# Designing a nanobody against putative oocyte-secreted protein 1 homolog

Our target was the putative oocyte-secreted protein 1 homolog from Eutheria.

Target sequence: MKTILGFKGLFYLHSLIWTCAGDWSAIQVHCTQFWFFARIKPTIFYNLYVNPDEVFLGDGCHVTHVLPNVYYEFFYHPHDCGIVTQPLQEVLLLKTKIRYISRDSTVRSEMPLSCVVHKQKCQ

Starting nanobody, numbered sequentially along the chain: QVQLQESGGGLVQAGGSLRLSCTTSGFTSSIRYMSWFRQAPGEEREFVGAIFVAFGLTDYADSVKGRFTISRDNAKNTFYLQMNSLKTEDTAVYYCAALSGRVGYLGDPESYDYWGQGTQVTVSS

The predicted pose of the binder on its target:
């Protein structure tokens, strides 16, 4: 199930005991060996409506594009944003997170992300 | 140094369909988004839809969602806007626009680096 990895991150700063997973229908993730892409809705974190300056990829990378239907996008190289690259036999696993930090820094939440790149032979 | 040229506009009755083309040339590998905008007389340019070139992901304004579809033909360097179930309020000059920037607000015309000259679509009642 896709909701388990976000529990502790979502409540890190609130001292709450809620199990609050993000809305996985509010996110699309794509990647290659050359770039990492995520698209989120502002409702990705339960009970929050985030602004683009309050949400970050990994270690603090800002939203790159905002769509008129209120999607926020991150489009970065896999070596940016503190994205962790874990090579496995036939795949490359990219691991990161979406972070919410309210403007007054009193509310913080996280949602882990991963993306699998299938290795291709270059001729 | 990208050139964009729209075609396929014309007169169509309400409920009909029309397919617009946006032919691209020049240094097209730099394009991150291709978008369609429209402008009725006396109005500002309005976002219609966009395609993220790298993955072919699309998004549409609520007013056209379900009726309009953006697609591409890489072999012909052409993007399409298929417009179905046309309404009189769809009457406008339609523009294609390319966004090459690393950051941008897709609904803001000022985020786009290249524009076509537009093609007129007129929907009669």
């Amino acid at each position: 199930m896709k909701t388990i990895l976000g529990f502790k991150g979502l409540f890190y700063l609130h001292s709450l005991i809620w199990t609050c997973a993000g809305d996985w229908s509010a996110i699309q993730v794509h990647c290659t060996q050359f770039w990492f892409f995520a698209r989120i809705k502002p409702t990705i974190f339960y009970n929050l409506y985030v602004n683009p300056d309050e949400v970050f990829l990994g270690d603090g990378c800002h939203v790159t594009h905002v769509l008129p239907n209120v999607y926020y996008e991150f489009f970065y190289h896999p070596h940016d944003c503190g994205i962790v690259t874990q090579p496995l036999q036939e795949v490359l696993l990219l691991k990161t997170k979406i972070r919410y930090i309210s403007r007054d820094s009193t509310v913080r939440s996280e949602m882990p992300l991963s993306c699998v790149v299938h290795k291709q032979k270059c001729q | 140094q990208v050139q964009l040229q729209e075609s396929g506009g014309g007169l169509v009755q309400a409920g009909g369909s029309l397919r617009l083309s946006c032919t691209t040339s020049g240094f097209t590998s730099s394009i991150r988004y291709m978008s369609w905008f429209r402008q009725a007389p006396g109005e500002e340019r309005e976002f219609v839809g966009a395609i993220f070139v790298a993955f072919g992901l699309t998004d549409y304004a609520d007013s056209v969602k379900g009726r309009f579809t953006i697609s591409r033909d890489n072999a012909k360097n052409t993007f399409y806007l298929q417009m179905n179930s046309l309404k009189t309020e769809d009457t406008a000059v339609y523009y294609c626009a390319a966004l090459s920037g690393r950051v941008g607000y897709l609904g803001d015309p000022e985020s786009y680096d290249y524009w076509g000259q537009g093609t007129q679509v007129t929907v009669s009642s």

All structures and outcomes here were computed rather than measured, so take every effect on binding as a prediction.

## 1. R32Y

We began in the binder's CDR1, where R32Y appeared, in the model, to leave the nanobody better at binding the target. Arg32 had rested against the target's Phe75. Tyrosine kept that contact and also reached the target's His65, so an aromatic ring probably suited these two rings better than a flexible, charged chain did.

Next door, the binder's Tyr33 gained a hydrogen bond to target Arg39 and packing against Glu73, while binder Phe55 lost touch with target Cys31. This variant became our template, the best design so far, on which the next mutation was made.

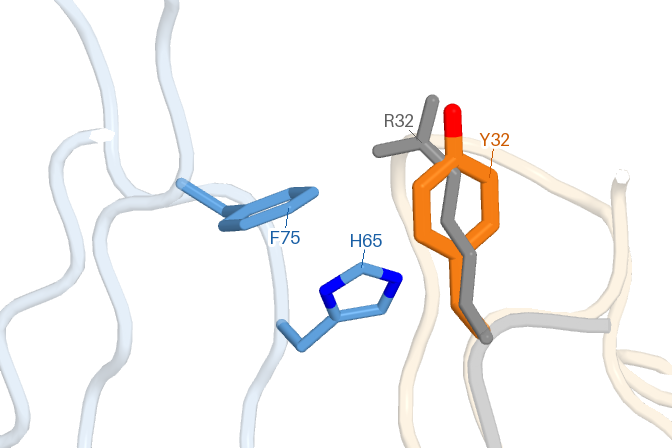
R32Y is shown with the old side chain in gray, the new one in orange, and the target's His65 and Phe75 in blue. These views use one predicted model apiece and draw its polar contacts as dashes; the discussion ignores those that don't recur across predictions.

## 2. G107T

So here was the story with G107T, in CDR3: it was predicted to bind better. Gly107 had only grazed the target's Pro68, whereas threonine settled against it, plausibly because a compact side chain gave the proline ring some surface to meet.

The binder's Tyr105 also picked up Pro68, its framework residue Phe47 moved from Pro68 to target Leu67, and its Asp59 formed a salt bridge with target Arg39. We carried Thr107 forward.

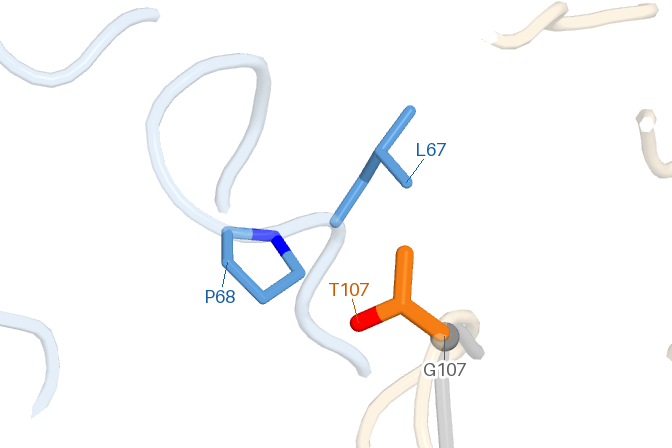
G107T is shown beside the target's Leu67 and Pro68.

## 3. R102N

Applied to the template, the CDR3 mutation R102N disfavored predicted binding. Arg102 had made a backbone hydrogen bond with the target's His65. Asparagine merely brushed His65 and Thr64, and the binder's neighboring Val103 lost its contact with Thr64. The shorter residue may have left this stretch of the loop less well seated, and Arg102 stayed.

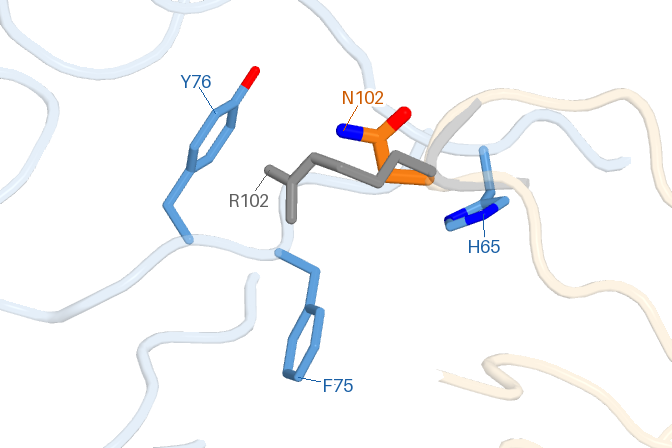
R102N is shown with the target's His65, Phe75 and Tyr76.

## 4. Y33T

With Y33T, back in CDR1, interaction with the target was expected to be strongly disfavored. Tyr33 had hydrogen-bonded to the target's Arg39 and Glu73 while lying against His65 and Glu73. The variant could not be placed reliably on the target, so we had no new contacts to inspect. Threonine also has a hydroxyl, but it lacks the ring and presumably could not span the distance. We kept Tyr33.

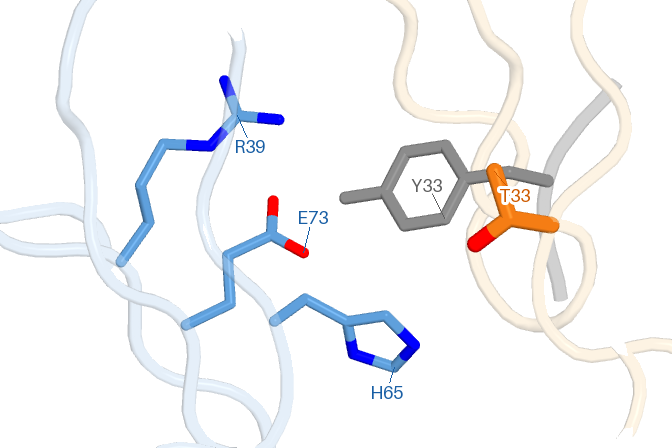
Y33T is shown with the target's Arg39, His65 and Glu73.

## 5. T107R

In the presence of T107R, modelled binding appeared greatly diminished. Threonine had sat against the target's Pro68, and with arginine there was no trustworthy arrangement of the complex. Think back to round 2: threonine had beaten glycine here too. This CDR3 site seemed to reward a modest side chain, with arginine perhaps too long or too highly charged. Thr107 remained.

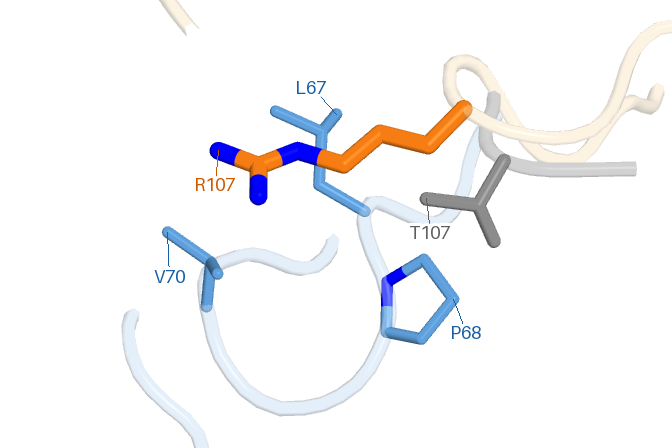
T107R is shown near the target's Leu67, Pro68 and Val70.

## 6. Y105L

Checked in silico, Y105L looked like a major downgrade. Tyr105, in CDR3, had covered the target's Val66 and Pro68, and the leucine variant gave no dependable binding geometry. You might expect leucine to suit such nonpolar partners, but aromatic rings often stack well on proline, and that flat face may have been what mattered. The template kept its tyrosine.

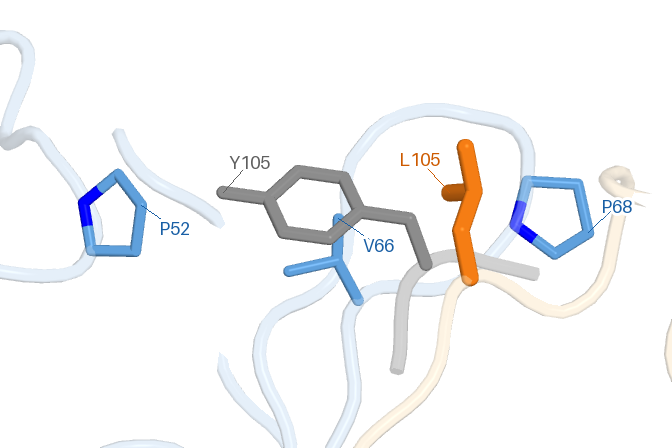
Y105L is shown with the target's Pro52, Val66 and Pro68.

## 7. L99I and G104A

In the model, the CDR3 pair L99I and G104A appeared to leave the nanobody far worse at binding. Leu99 had leaned on the target's His65, while Gly104 had hydrogen-bonded, backbone to backbone, with Thr64 and Val66 in a target strand.

The double variant's position on the target was too uncertain to interpret. Isoleucine branches closer to the backbone than leucine, and alanine allows fewer backbone shapes than glycine, so either could have disturbed the loop. This round could not separate them, and neither was kept.

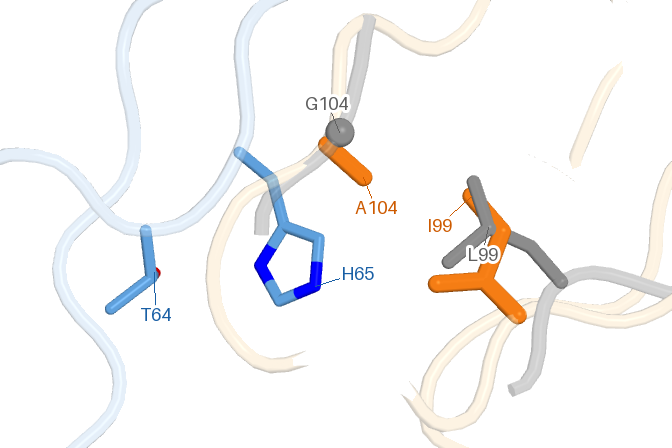
L99I and G104A are shown with the target's Thr64 and His65.

## 8. G104W

And here was the verdict on G104W alone: it was predicted to bind far worse. Where glycine had paired with the backbone of target Thr64 and Val66, tryptophan yielded no reliable complex. Such pairing needs the two chains to come close, and a bulky indole may have prevented that or forced the loop into another shape. Gly104 stayed.

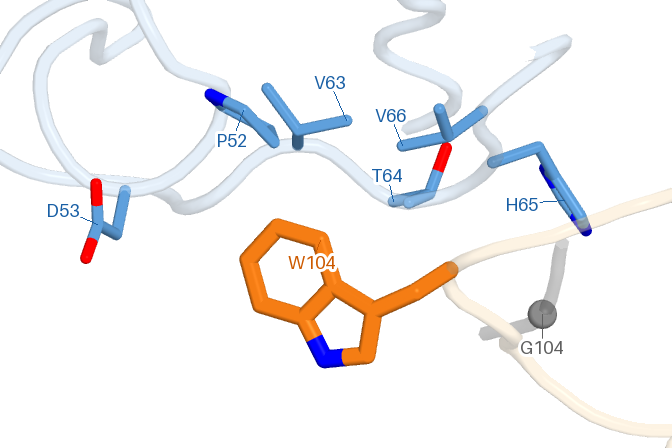
G104W is shown with the target's Pro52, Asp53 and Val63 through Val66.

## 9. Y33H and D59T

Applied together to the template, Y33H in CDR1 and D59T in CDR2 were neutral for predicted binding. Histidine preserved tyrosine's contact with target His65 and its hydrogen bond to Glu73, though not the one to Arg39. Thr59 gave up aspartate's salt bridge to Arg39, stayed against target Leu67 and added Tyr71.

Compared with round 4, this suggested that a ring able to hydrogen-bond could serve at position 33, although one mutation might have offset the other. We left the template unchanged.

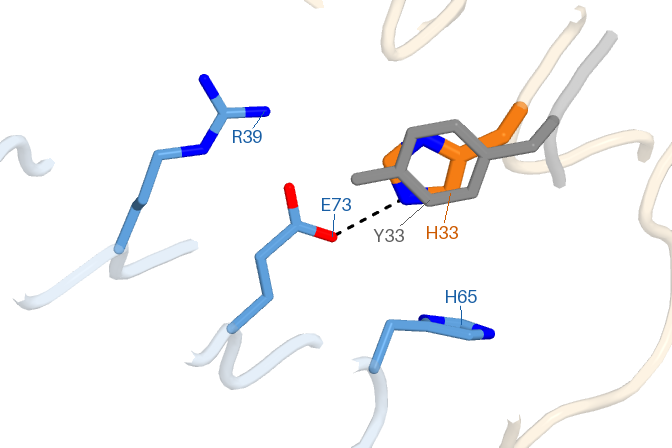
Y33H is shown with the target's Arg39, His65 and Glu73.

## 10. F52N

With F52N, in CDR2, interaction with the target was expected to be favored. Phe52 had touched the target's Phe37 and Phe75, and asparagine retained only Phe75, which hardly explained a gain.

But consider the neighbors. The binder's Tyr32 now reached target Trp35, and its Tyr33 and Ala54 both met Phe75, although Tyr33 lost its Arg39 hydrogen bond and its packing against Glu73. Perhaps a smaller residue let the surrounding loops settle onto the aromatic patch. Asn52 entered the template.

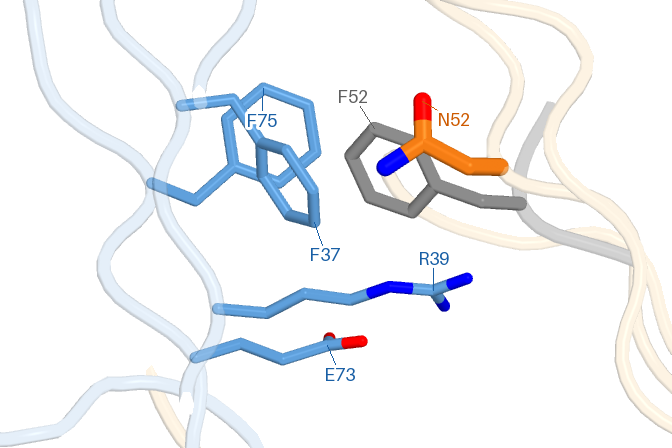
F52N is shown among the target's Phe37, Arg39, Glu73 and Phe75.

## 11. A54H

In the presence of A54H, also in CDR2, computed binding appeared essentially unaffected. Alanine had already touched the target's Trp35 and Phe75. Histidine kept both and added a hydrogen bond to Trp35, while binder Phe55 gained contact with Phe75. The extra contacts brought no clear benefit, possibly because a polar group must shed water to make them. We stayed with Ala54.

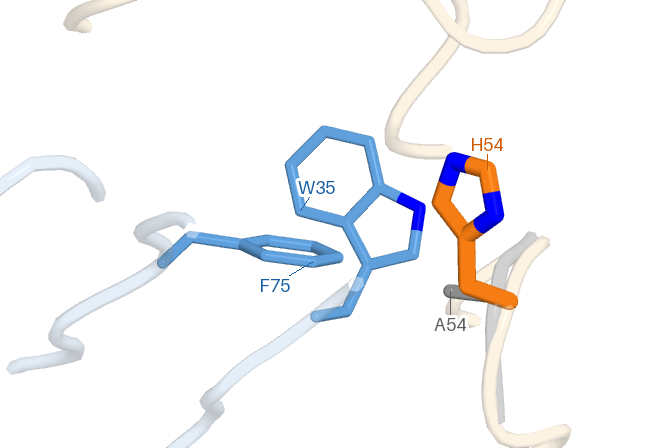
A54H is shown beside the target's Trp35 and Phe75.

## 12. N52H and F55V

Tested in silico, the CDR2 combination of N52H and F55V looked like an upgrade. His52 held on to target Phe75 and recovered the Phe37 contact that asparagine had lacked. Val55 retained phenylalanine's contacts with target His30, Trp35 and Phe37, but let go of Cys31 and Thr32.

Elsewhere in the binder, Tyr33 traded packing against Phe75 for Glu73, Tyr32 left Trp35, and Leu57 left His30. The pair may have distributed bulk better across the patch, but neither mutation could take the credit alone. Both went into the template.

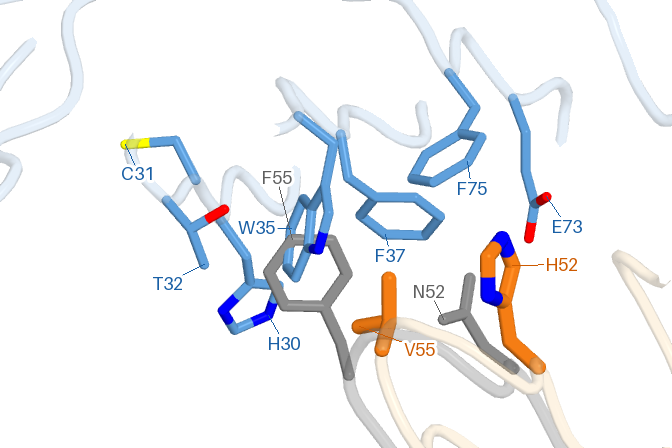
N52H and F55V are shown with target residues including His30, Trp35, Phe37 and Phe75.

## 13. V55K

In the model, V55K appeared to leave the nanobody much worse at binding. Lysine touched the same target residues as valine had: His30, Trp35 and Phe37. However, the binder's Ala54 came away from Trp35 and Phe75, while its Leu57 gained target Arg39. A long, charged side chain was probably costly to bury among these rings and may have displaced its neighbor. Val55 remained.

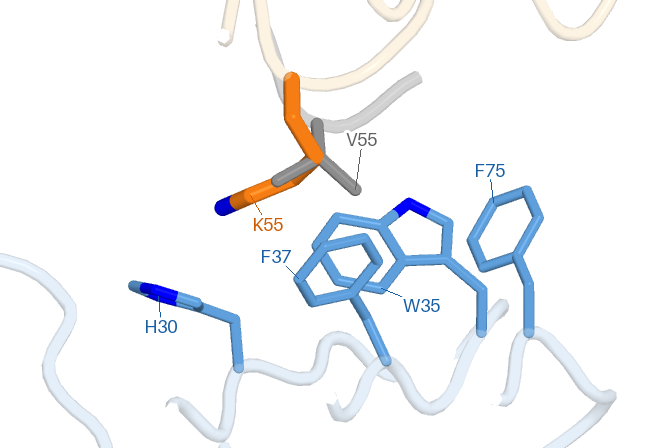
V55K is shown with the target's His30, Trp35, Phe37 and Phe75.

## 14. D59S

So here was how D59S came out: it was predicted to bind about the same. Asp59 had formed a salt bridge with target Arg39 and touched Leu67, but it also sat near the target's negatively charged Glu73. Serine instead hydrogen-bonded to target Tyr71, while binder Val55 gained Phe75 and binder Leu57 gained Arg39. Losing an attraction and a repulsion together may have evened out, which would also fit round 9. We retained Asp59.

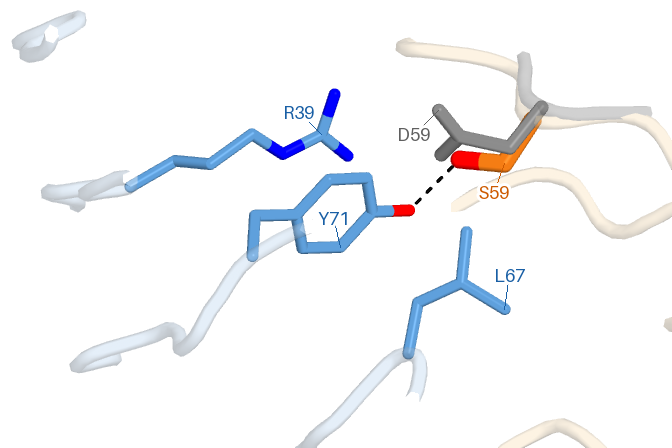
D59S is shown with the target's Arg39, Leu67 and Tyr71.

## 15. Y33F

Applied to the template, Y33F disfavored predicted binding. Without the hydroxyl, the ring still met target His65 and added Leu67, but it lost both the hydrogen bond and the packing with Glu73.

Other contacts shifted too. The binder's Phe47 and Asp59 gained target Pro68 and its Leu106 gained His65, while its Ala54, Val55 and Asp59 lost Trp35, His30 and Leu67, respectively. The missing bond to Glu73 was a likely cause, since the tolerated histidine variant had preserved it. Tyr33 stayed.

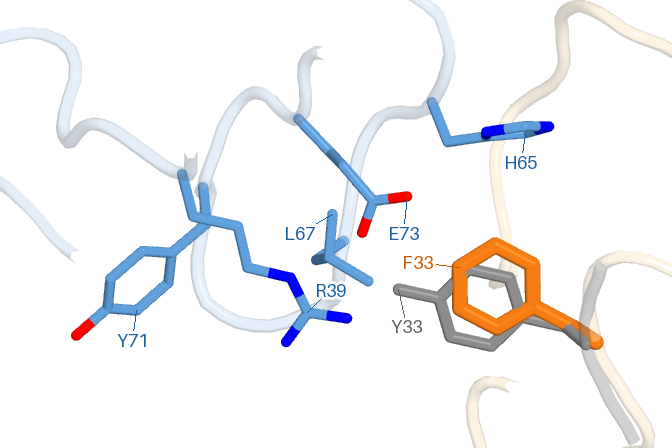
Y33F is shown with the target's Arg39, His65, Leu67, Tyr71 and Glu73.

## What this target wants from a binder

The best design overall carried R32Y, F52H, F55V and G107T. It was predicted to bind far better than the start, and its interface was modelled with confidence.

Final sequence: QVQLQESGGGLVQAGGSLRLSCTTSGFTSSIYYMSWFRQAPGEEREFVGAIHVAVGLTDYADSVKGRFTISRDNAKNTFYLQMNSLKTEDTAVYYCAALSGRVGYLTDPESYDYWGQGTQVTVSS

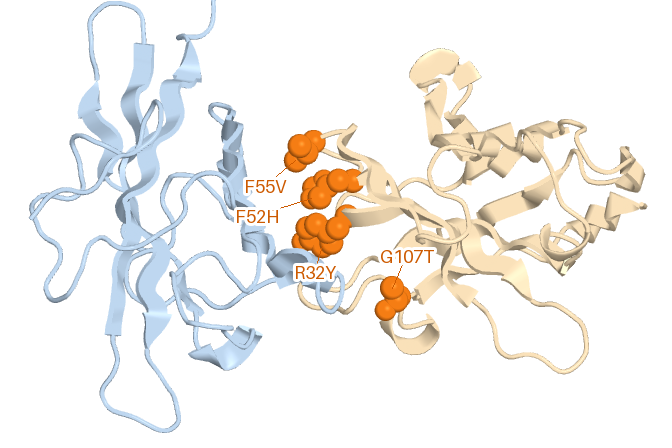
The whole final complex is shown with the target in pale blue, the binder in pale orange, and the side chains that differ from the start as orange spheres.

So what should you take away? Against the target's aromatic patch of His30, Trp35, Phe37 and Phe75, the predictions favored a binder with a ring at Tyr32 and the moderately sized pair His52 and Val55. At binder position 33, they favored a ring that could lie against target His65 and hydrogen-bond to Glu73.

Along the target's stretch from Thr64 to Pro68, they favored a CDR3 that paired its backbone through Gly104 and Leu106, with aromatic Tyr105 and compact Thr107 against the proline. They also preferred keeping binder Arg102, which in the final model hydrogen-bonded to the backbone of target Phe75.

Binder positions 54 and 59 tolerated the replacements tried. The changes to avoid, according to the predictions, were long, positively charged side chains at 55 or 107, bulk at 104, loss of the ring at 105, and loss of either the ring or its hydrogen-bonding group at 33.